Designing a nanobody against Thermoplasma TVG1140833

The starting design is a nanobody that sits against several strands and neighboring loops of the TVG1140833 protein from Thermoplasma, using all three CDR loops and part of its framework. Nothing here was measured: every structure and every outcome is a computer prediction.

Target sequence: MHSCKVVSVKGREMVVKLDGLMNIHTKVYDSKGQKIGYLIKVMGPVDESYGLVSLDKPDLQEDEIYIN

Starting nanobody: QVQLVESGGGVVQPGRSLRLSCAASGSIFNLDDIGWYRQAPGKQRELVASIDVGDGSTNYADSVKGRFTISRDNSKNTMYLQMNSLKPEDTAVYYCYADEPREDDYGILYSDKYWGQGTQVTVSS

Co-folded model of the target and the binder:
């Protein structure tokens, strides 16, 4: 699992900073191992990429999330 | 639509074991995650254990690692939680759950969580 910093959250949309190539539709987890959403888009150049996460519940308040 | 029914709860002494079952009345092959949460009186519901349906990997809360084992029998649409070395702190209502993937009107992936009715586990001397 890769730890990713949360950049912003609005409703069911969360932007995270990615540290490498990630597969679209992979599951996203919190620090307690709870599944919280899916990675649905990768944006930006490979060395400064961001992910758009679709959250299962709105307005999640996390500083970091985990992607396989 | 998945319906989940738990069984196997009860009152036991510390150090004893219980096995919870969760029967599903529907297809579990289209699910993302399945597993168990628990909720003690006055506390928030917390994840206990989960199985990734796709790759079979398991995850456990730190408080239960080494004592609890989650498993499933796909031929019976049934999931199990083996709870060994039970402690008073394990006293809670245990819920099985399933995450079902969905798409919204724009084709965006998310999931809905389905819950069983809960089964009480009480560990007391």
């Amino acid at each position: 699992m890769h730890s990713c910093k949360v950049v912003s959250v609005k409703g069911r949309e969360m932007v995270v900073k990615l540290d490498g190539l990630m597969n679209i539709h992979t599951k996203v987890y919190d620090s307690k191992g709870q599944k919280i959403g899916y990675l649905i888009k990768v944006m930006g150049p490979v060395d400064e990429s961001y992910g758009l996460v679709s959250l299962d519940k709105p307005d999640l308040q996390e500083d970091e999330i985990y992607i396989n | 639509q998945v319906q989940l029914v738990e069984s196997g709860g009860g009152v036991v002494q510390p150090g004893r074991s219980l096995r919870l079952s969760c029967a599903a009345s529907g297809s579990i092959f289209n699910l993302d995650d399945i597993g168990w949460y628990r909720q003690a009186p006055g506390k928030q519901r917390e994840l206990v254990a989960s199985i990734d349906v796709g790759d079979g990997s398991t995850n456990y809360a730190d408080s239960v690692k080494g004592r609890f084992t989650i498993s499933r029998d796909n031929s019976k649409n049934t999931m199990y939680l083996q709870m060994n070395s039970l402690k008073p702190e394990d006293t809670a209502v245990y819920y099985c759950y399933a995450d079902e993937p969905r798409e919204d009107d724009y084709g965006i992936l998310y999931s809905d969580k389905y819950w069983g009715q809960g089964t009480q586990v009480t560990v007391s001397s």

Residues are numbered sequentially along each chain, not by an antibody scheme. The binder's D33 and D52 form salt bridges with target K27, and its D32 forms one with target K35. Framework residues Y37 and L47 meet the target loop at G33 and Q34, while I108, L109 and S111 of CDR3 cover target H25, Y38 and I40. Each round is compared with the parent sequence, the best design up to that point.

1. In the binder, N59 of CDR2 grazes target K32 and G33, and L109 rests on target H25 and Y38. Do N to F at position 59 and L to P at position 109 make this a weaker binder? No, a stronger one is predicted, and both substitutions are kept. F59 lies against K32 and G33, while P109 sits on Y38 and I40 and retains the backbone hydrogen bond to target S54. The aromatic ring may cover the loop better and proline may stiffen CDR3, but their contributions cannot be separated.

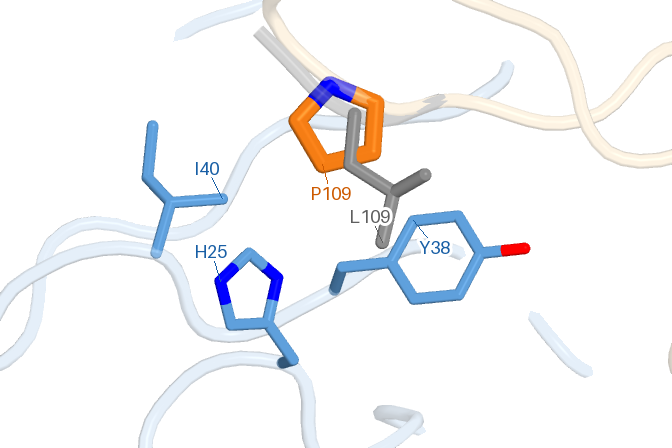
L to P at position 109 beside target H25, Y38 and I40, with the old side chain gray, the new one orange and target residues blue. Here and below, any dashes link polar atoms that lie close in one sampled model; some don't hold up in repeat predictions, and the text doesn't count them.

2. Binder D52 pairs with target K27, and F59 covers target K32 and G33. Assuming a variant with D to E at position 52 and F to Y at position 59 were built, would it beat the parent sequence? Probably not; it is predicted to fall short. E52 keeps the salt bridge and leans on K27, but Y59 rests only on G33. Either the longer acid or the added hydroxyl could be the poorer fit.

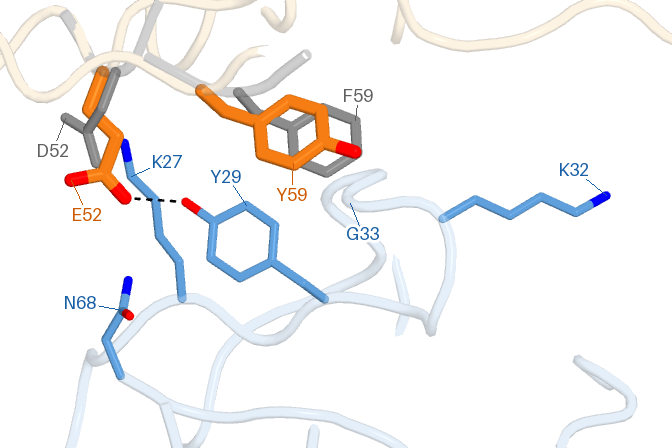
D to E at position 52 and F to Y at position 59, with target K27, Y29, K32, G33 and N68.

3. D99, in the binder's CDR3, only brushes target K35. Would D to E at position 99 disrupt binding? Yes, severely, according to the prediction. The variant finds no reliable placement on the target, so no contacts explain why one extra methylene costs so much in this parent sequence.

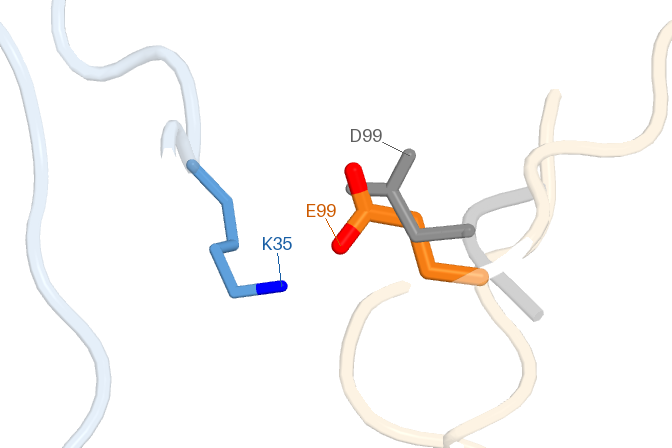
D to E at position 99, with target K35.

4. Binder Y110 lightly touches target R12, Y38, S54, L55 and D56. Does Y to V at position 110 weaken the binder? Yes, it is predicted to be weaker. Valine no longer reaches R12 or L55, and the neighboring S111 moves its hydrogen bond from target Y38 to D56. The large ring may help position CDR3 in this design.

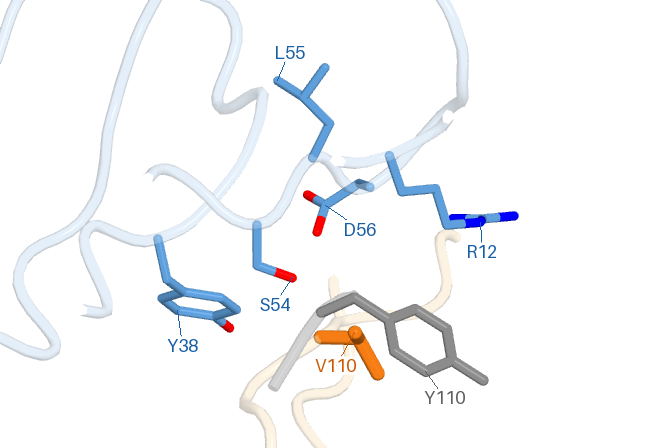
Y to V at position 110, with target R12, Y38, S54, L55 and D56.

5. Binder D99 still just skims target K35. If built, would a variant with D to W at position 99 outdo the parent sequence? Probably not; its predicted binding is poorer. Tryptophan settles against target Q34 and D56, but binder D32 loses its packing with target Y38, and binder L47 with Q34. The bulky ring seems to gain its contacts at the expense of others.

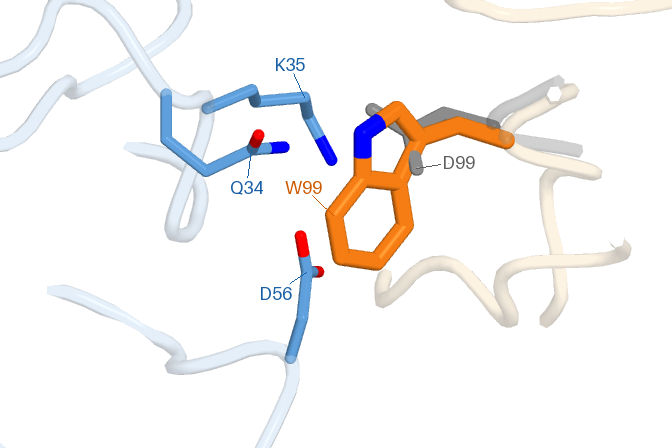
D to W at position 99, with target Q34, K35 and D56.

6. K113, late in the binder's CDR3, has only a glancing contact with target K35. Would K to L at position 113 disrupt binding? Yes, the modelled loss is large, and no dependable complex emerges. So faint a contact does not account for this, though the lysine's charge may matter to the acidic residues nearby.

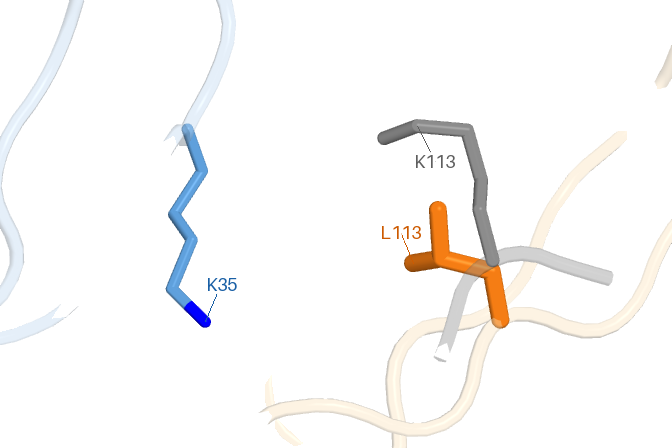
K to L at position 113, with target K35.

7. D33, in the binder's CDR1, forms a salt bridge with target K27. Does D to P at position 33 make for a weaker binder? No, the prediction is a stronger one, and the proline is kept. P33 rests on target K35. Binder D32 gives up its salt bridge with K35 and its hydrogen bonds to K27 and Y38, and forms a salt bridge with K27 instead. Binder D52 now also presses against K27 and hydrogen bonds to target Y29. Proline may hold CDR1 in a shape that lets the remaining aspartates engage K27 better.

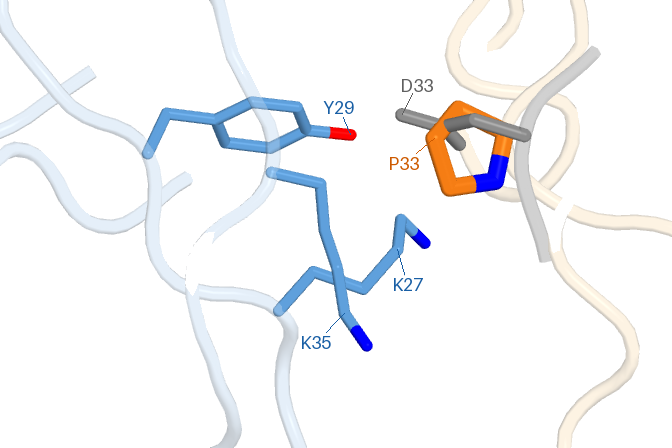
D to P at position 33, with target K27, Y29 and K35.

8. With P33 in place, binder D99 forms a salt bridge with target K35, close to the like-charged target D56. Assuming D to E at position 99 were built now, would it beat the parent sequence? Most likely, yes, by the prediction, and it is carried forward. E99 keeps the bridge and adds packing against K35, though it remains near D56. The same substitution fared very badly in round 3, and only position 33 differs. Perhaps the longer acid fits only once D32 has left K35.

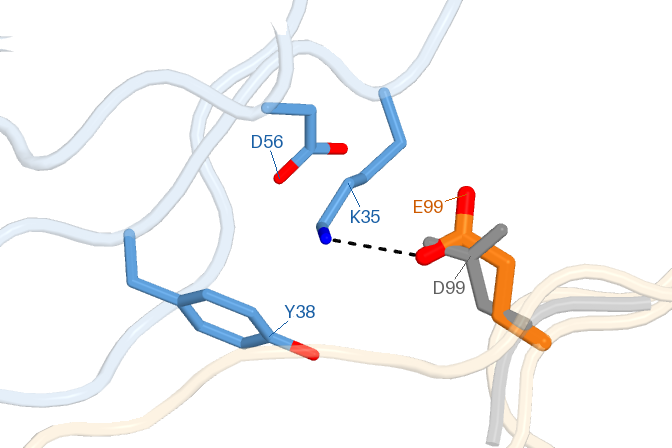
D to E at position 99, with target K35, Y38 and D56.

9. Binder G54, in CDR2, grazes target K27, and Y110 now grazes only target Y38. Would G to A at position 54 with Y to V at position 110 disrupt binding? No, predicted binding looks undisturbed, and the parent sequence stays. Both new residues make the same faint contacts as the old. The tyrosine touches less of the target than in round 4, which may be why it can now be spared.

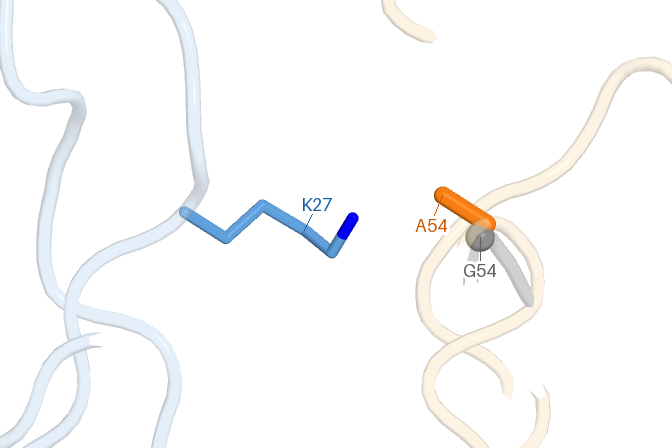
G to A at position 54, with target K27.

10. R102, in the binder's CDR3, has no lasting contact with the target. Does R to Y at position 102 weaken the binder? No, computed binding is essentially unchanged, and the substitution is not kept. Tyrosine also stays clear of the target, so this position probably lies outside the interface.

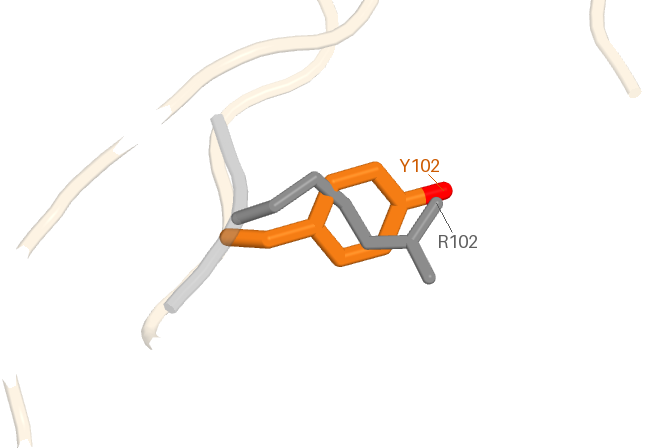
R to Y at position 102, with no target residue close enough to draw.

11. Binder E99 forms a salt bridge with target K35, and S111 hydrogen bonds to the same lysine. Would a variant with E to W at position 99 and S to K at position 111, if built, beat the parent sequence? Probably not; it is predicted to fall far short, with no trustworthy binding position. The pair removes both polar partners of K35 and brings a positive charge near it. That is a plausible cause, but the blame cannot be divided.

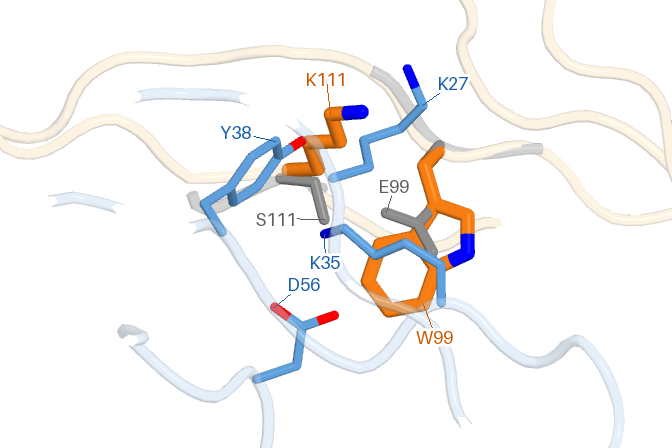
E to W at position 99 and S to K at position 111, laid onto the parent's pose, with target K27, K35, Y38 and D56.

12. E103, in the binder's CDR3, just reaches target H25. Would E to Y at position 103 disrupt binding? No, binding looks much the same in the model, and the parent sequence stands. The tyrosine does lie against H25, but extra contact at this apparent edge of the site seems to add little.

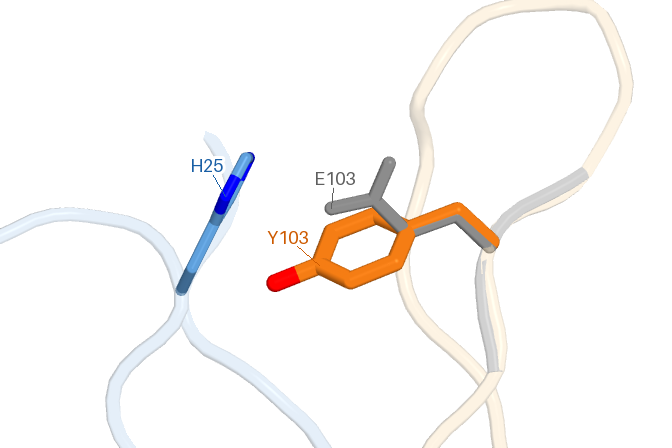
E to Y at position 103, with target H25.

13. Binder G54 lies at the fringe of target K27. Does G to R at position 54 make the binder weaker? No, predicted binding is about equal, so glycine remains. Arginine likewise only skims K27, and its flexible side chain may keep its charge away from the lysine.

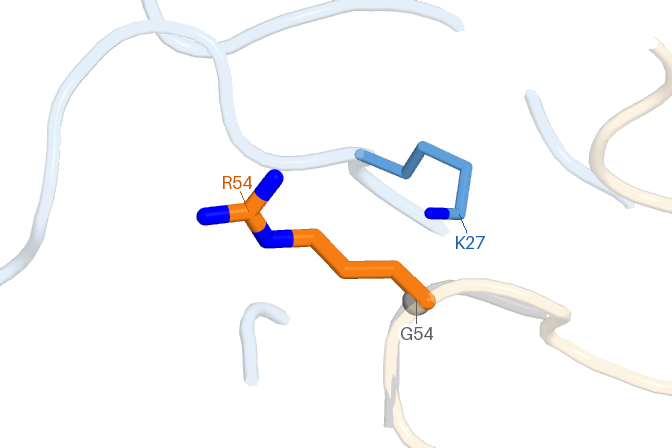
G to R at position 54, with target K27.

14. Binder D52 pairs with target K27 and hydrogen bonds to target Y29 and N68, while F59 covers target K32 and G33. Assuming D to W at position 52 and F to Q at position 59 were built together, would the variant beat the parent sequence? Probably not; it is expected to be far weaker, and the model cannot place it with confidence. Tryptophan cannot replace the aspartate's charge, and glutamine lacks the flat ring, so either change or both could be responsible.

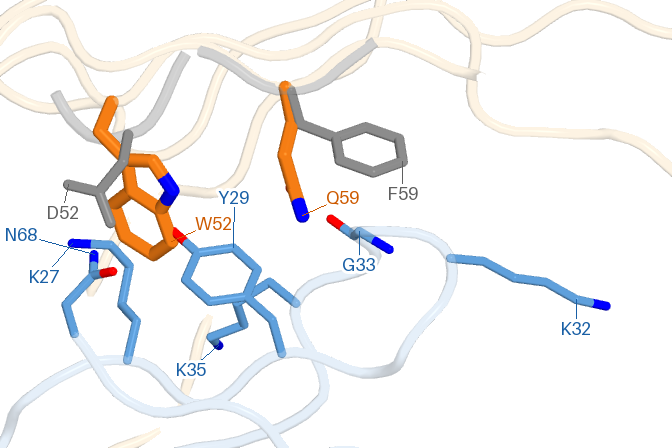
D to W at position 52 and F to Q at position 59, laid onto the parent's pose, with target K27, Y29, K32, G33, K35 and N68.

15. Binder D32 lies against target K27 and forms a salt bridge with it. Would D to N at position 32 disrupt binding? Yes, the predicted disruption is severe, leaving no convincing complex. Asparagine is nearly the same size as aspartate but neutral, which points to the charge as the essential feature.

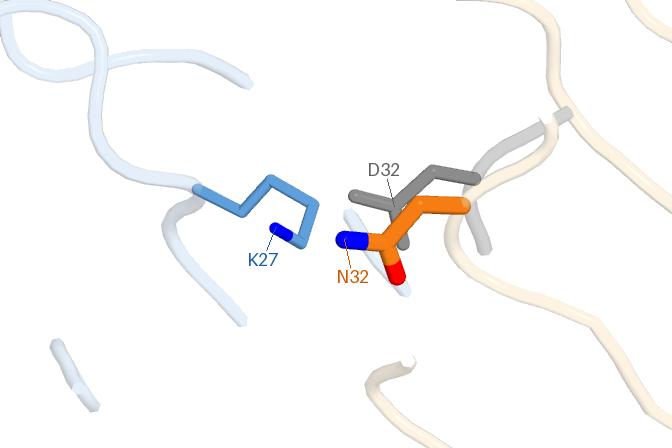
D to N at position 32, with target K27.

16. Binder G54 still makes only slight contact with target K27. Does G to A at position 54, on its own, weaken the binder? No, modelled binding is about the same, and the parent sequence is retained. Alanine also grazes K27, and binder Y37 loses its hydrogen bond to target Q34 at no evident cost. Position 54 appears to have room to spare.

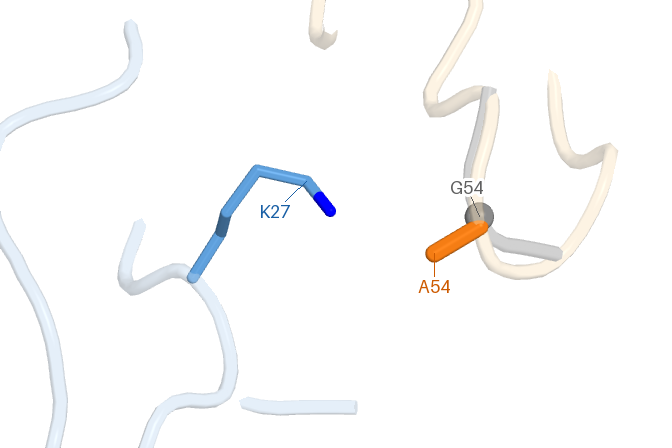
G to A at position 54, with target K27.

17. Binder D32 remains paired with target K27. If a variant with D to Y at position 32 were built, would it beat the parent sequence? Probably not; predicted binding is far worse, with no settled position on the target. Like asparagine, tyrosine cannot form the salt bridge, and its ring evidently offers no substitute.

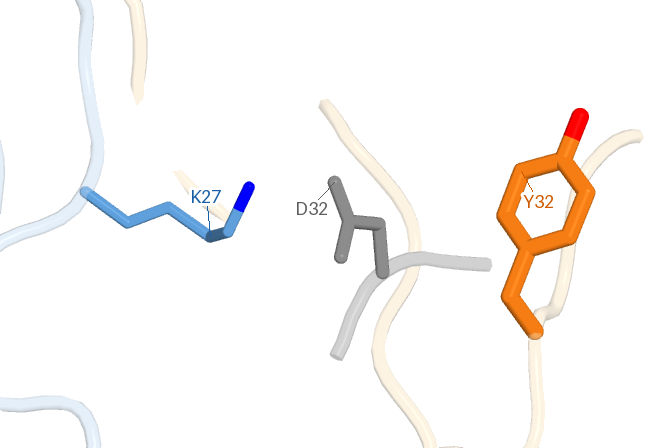
D to Y at position 32, laid onto the parent's pose, with target K27.

18. F29, in the binder's CDR1, makes no consistent contact with the target. Would F to S at position 29 disrupt binding? No, binding is predicted to be undisturbed, and phenylalanine stays. Serine does not engage the target either, suggesting that the interface does not depend on this side chain.

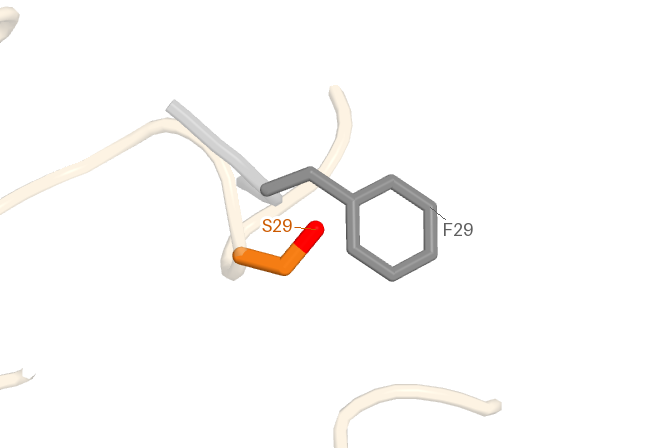
F to S at position 29, with no target residue close enough to draw.

The best design overall is the one from round 8, predicted to bind far better than the start and with a confidently modelled interface. It carries P33, F59, E99 and P109.

Final nanobody: QVQLVESGGGVVQPGRSLRLSCAASGSIFNLDPIGWYRQAPGKQRELVASIDVGDGSTFYADSVKGRFTISRDNSKNTMYLQMNSLKPEDTAVYYCYAEEPREDDYGIPYSDKYWGQGTQVTVSS

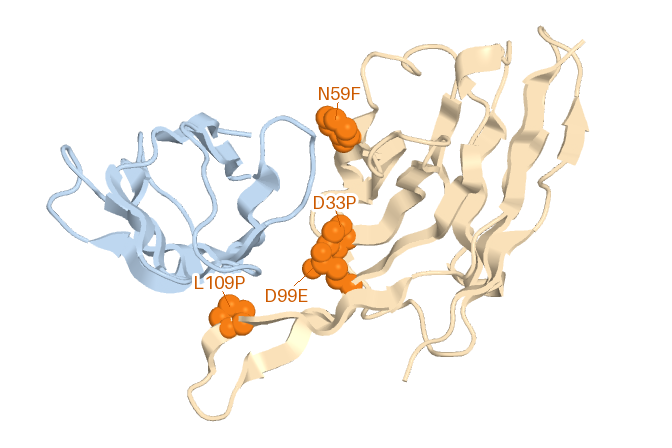
The whole final complex, with the target pale blue, the binder pale orange and the side chains that differ from the start as orange spheres.

The predictions favor a binder organized around two target lysines. Target K27 wants acidic partners at binder positions 32 and 52, with D52 also reaching target Y29 and N68. Target K35 is best served by proline at 33, glutamate at 99 and a hydrogen bond from S111, and the glutamate helps only with that proline present. Binder K113 is worth keeping, and in the final model it pairs with target D56.

Around these charges, the favored design uses nonpolar packing: F59 and L47 on the target loop from K32 to Q34, and I108 and P109 on the strand surface formed by target H25, Y38 and I40. The predictions argue against a neutral residue at 32, tryptophan at 99, leucine at 113, and the tested paired changes at 52 and 59. Binder positions 29, 54, 102 and 103, and 110 in the later design, tolerate the substitutions tried but show no predicted gain.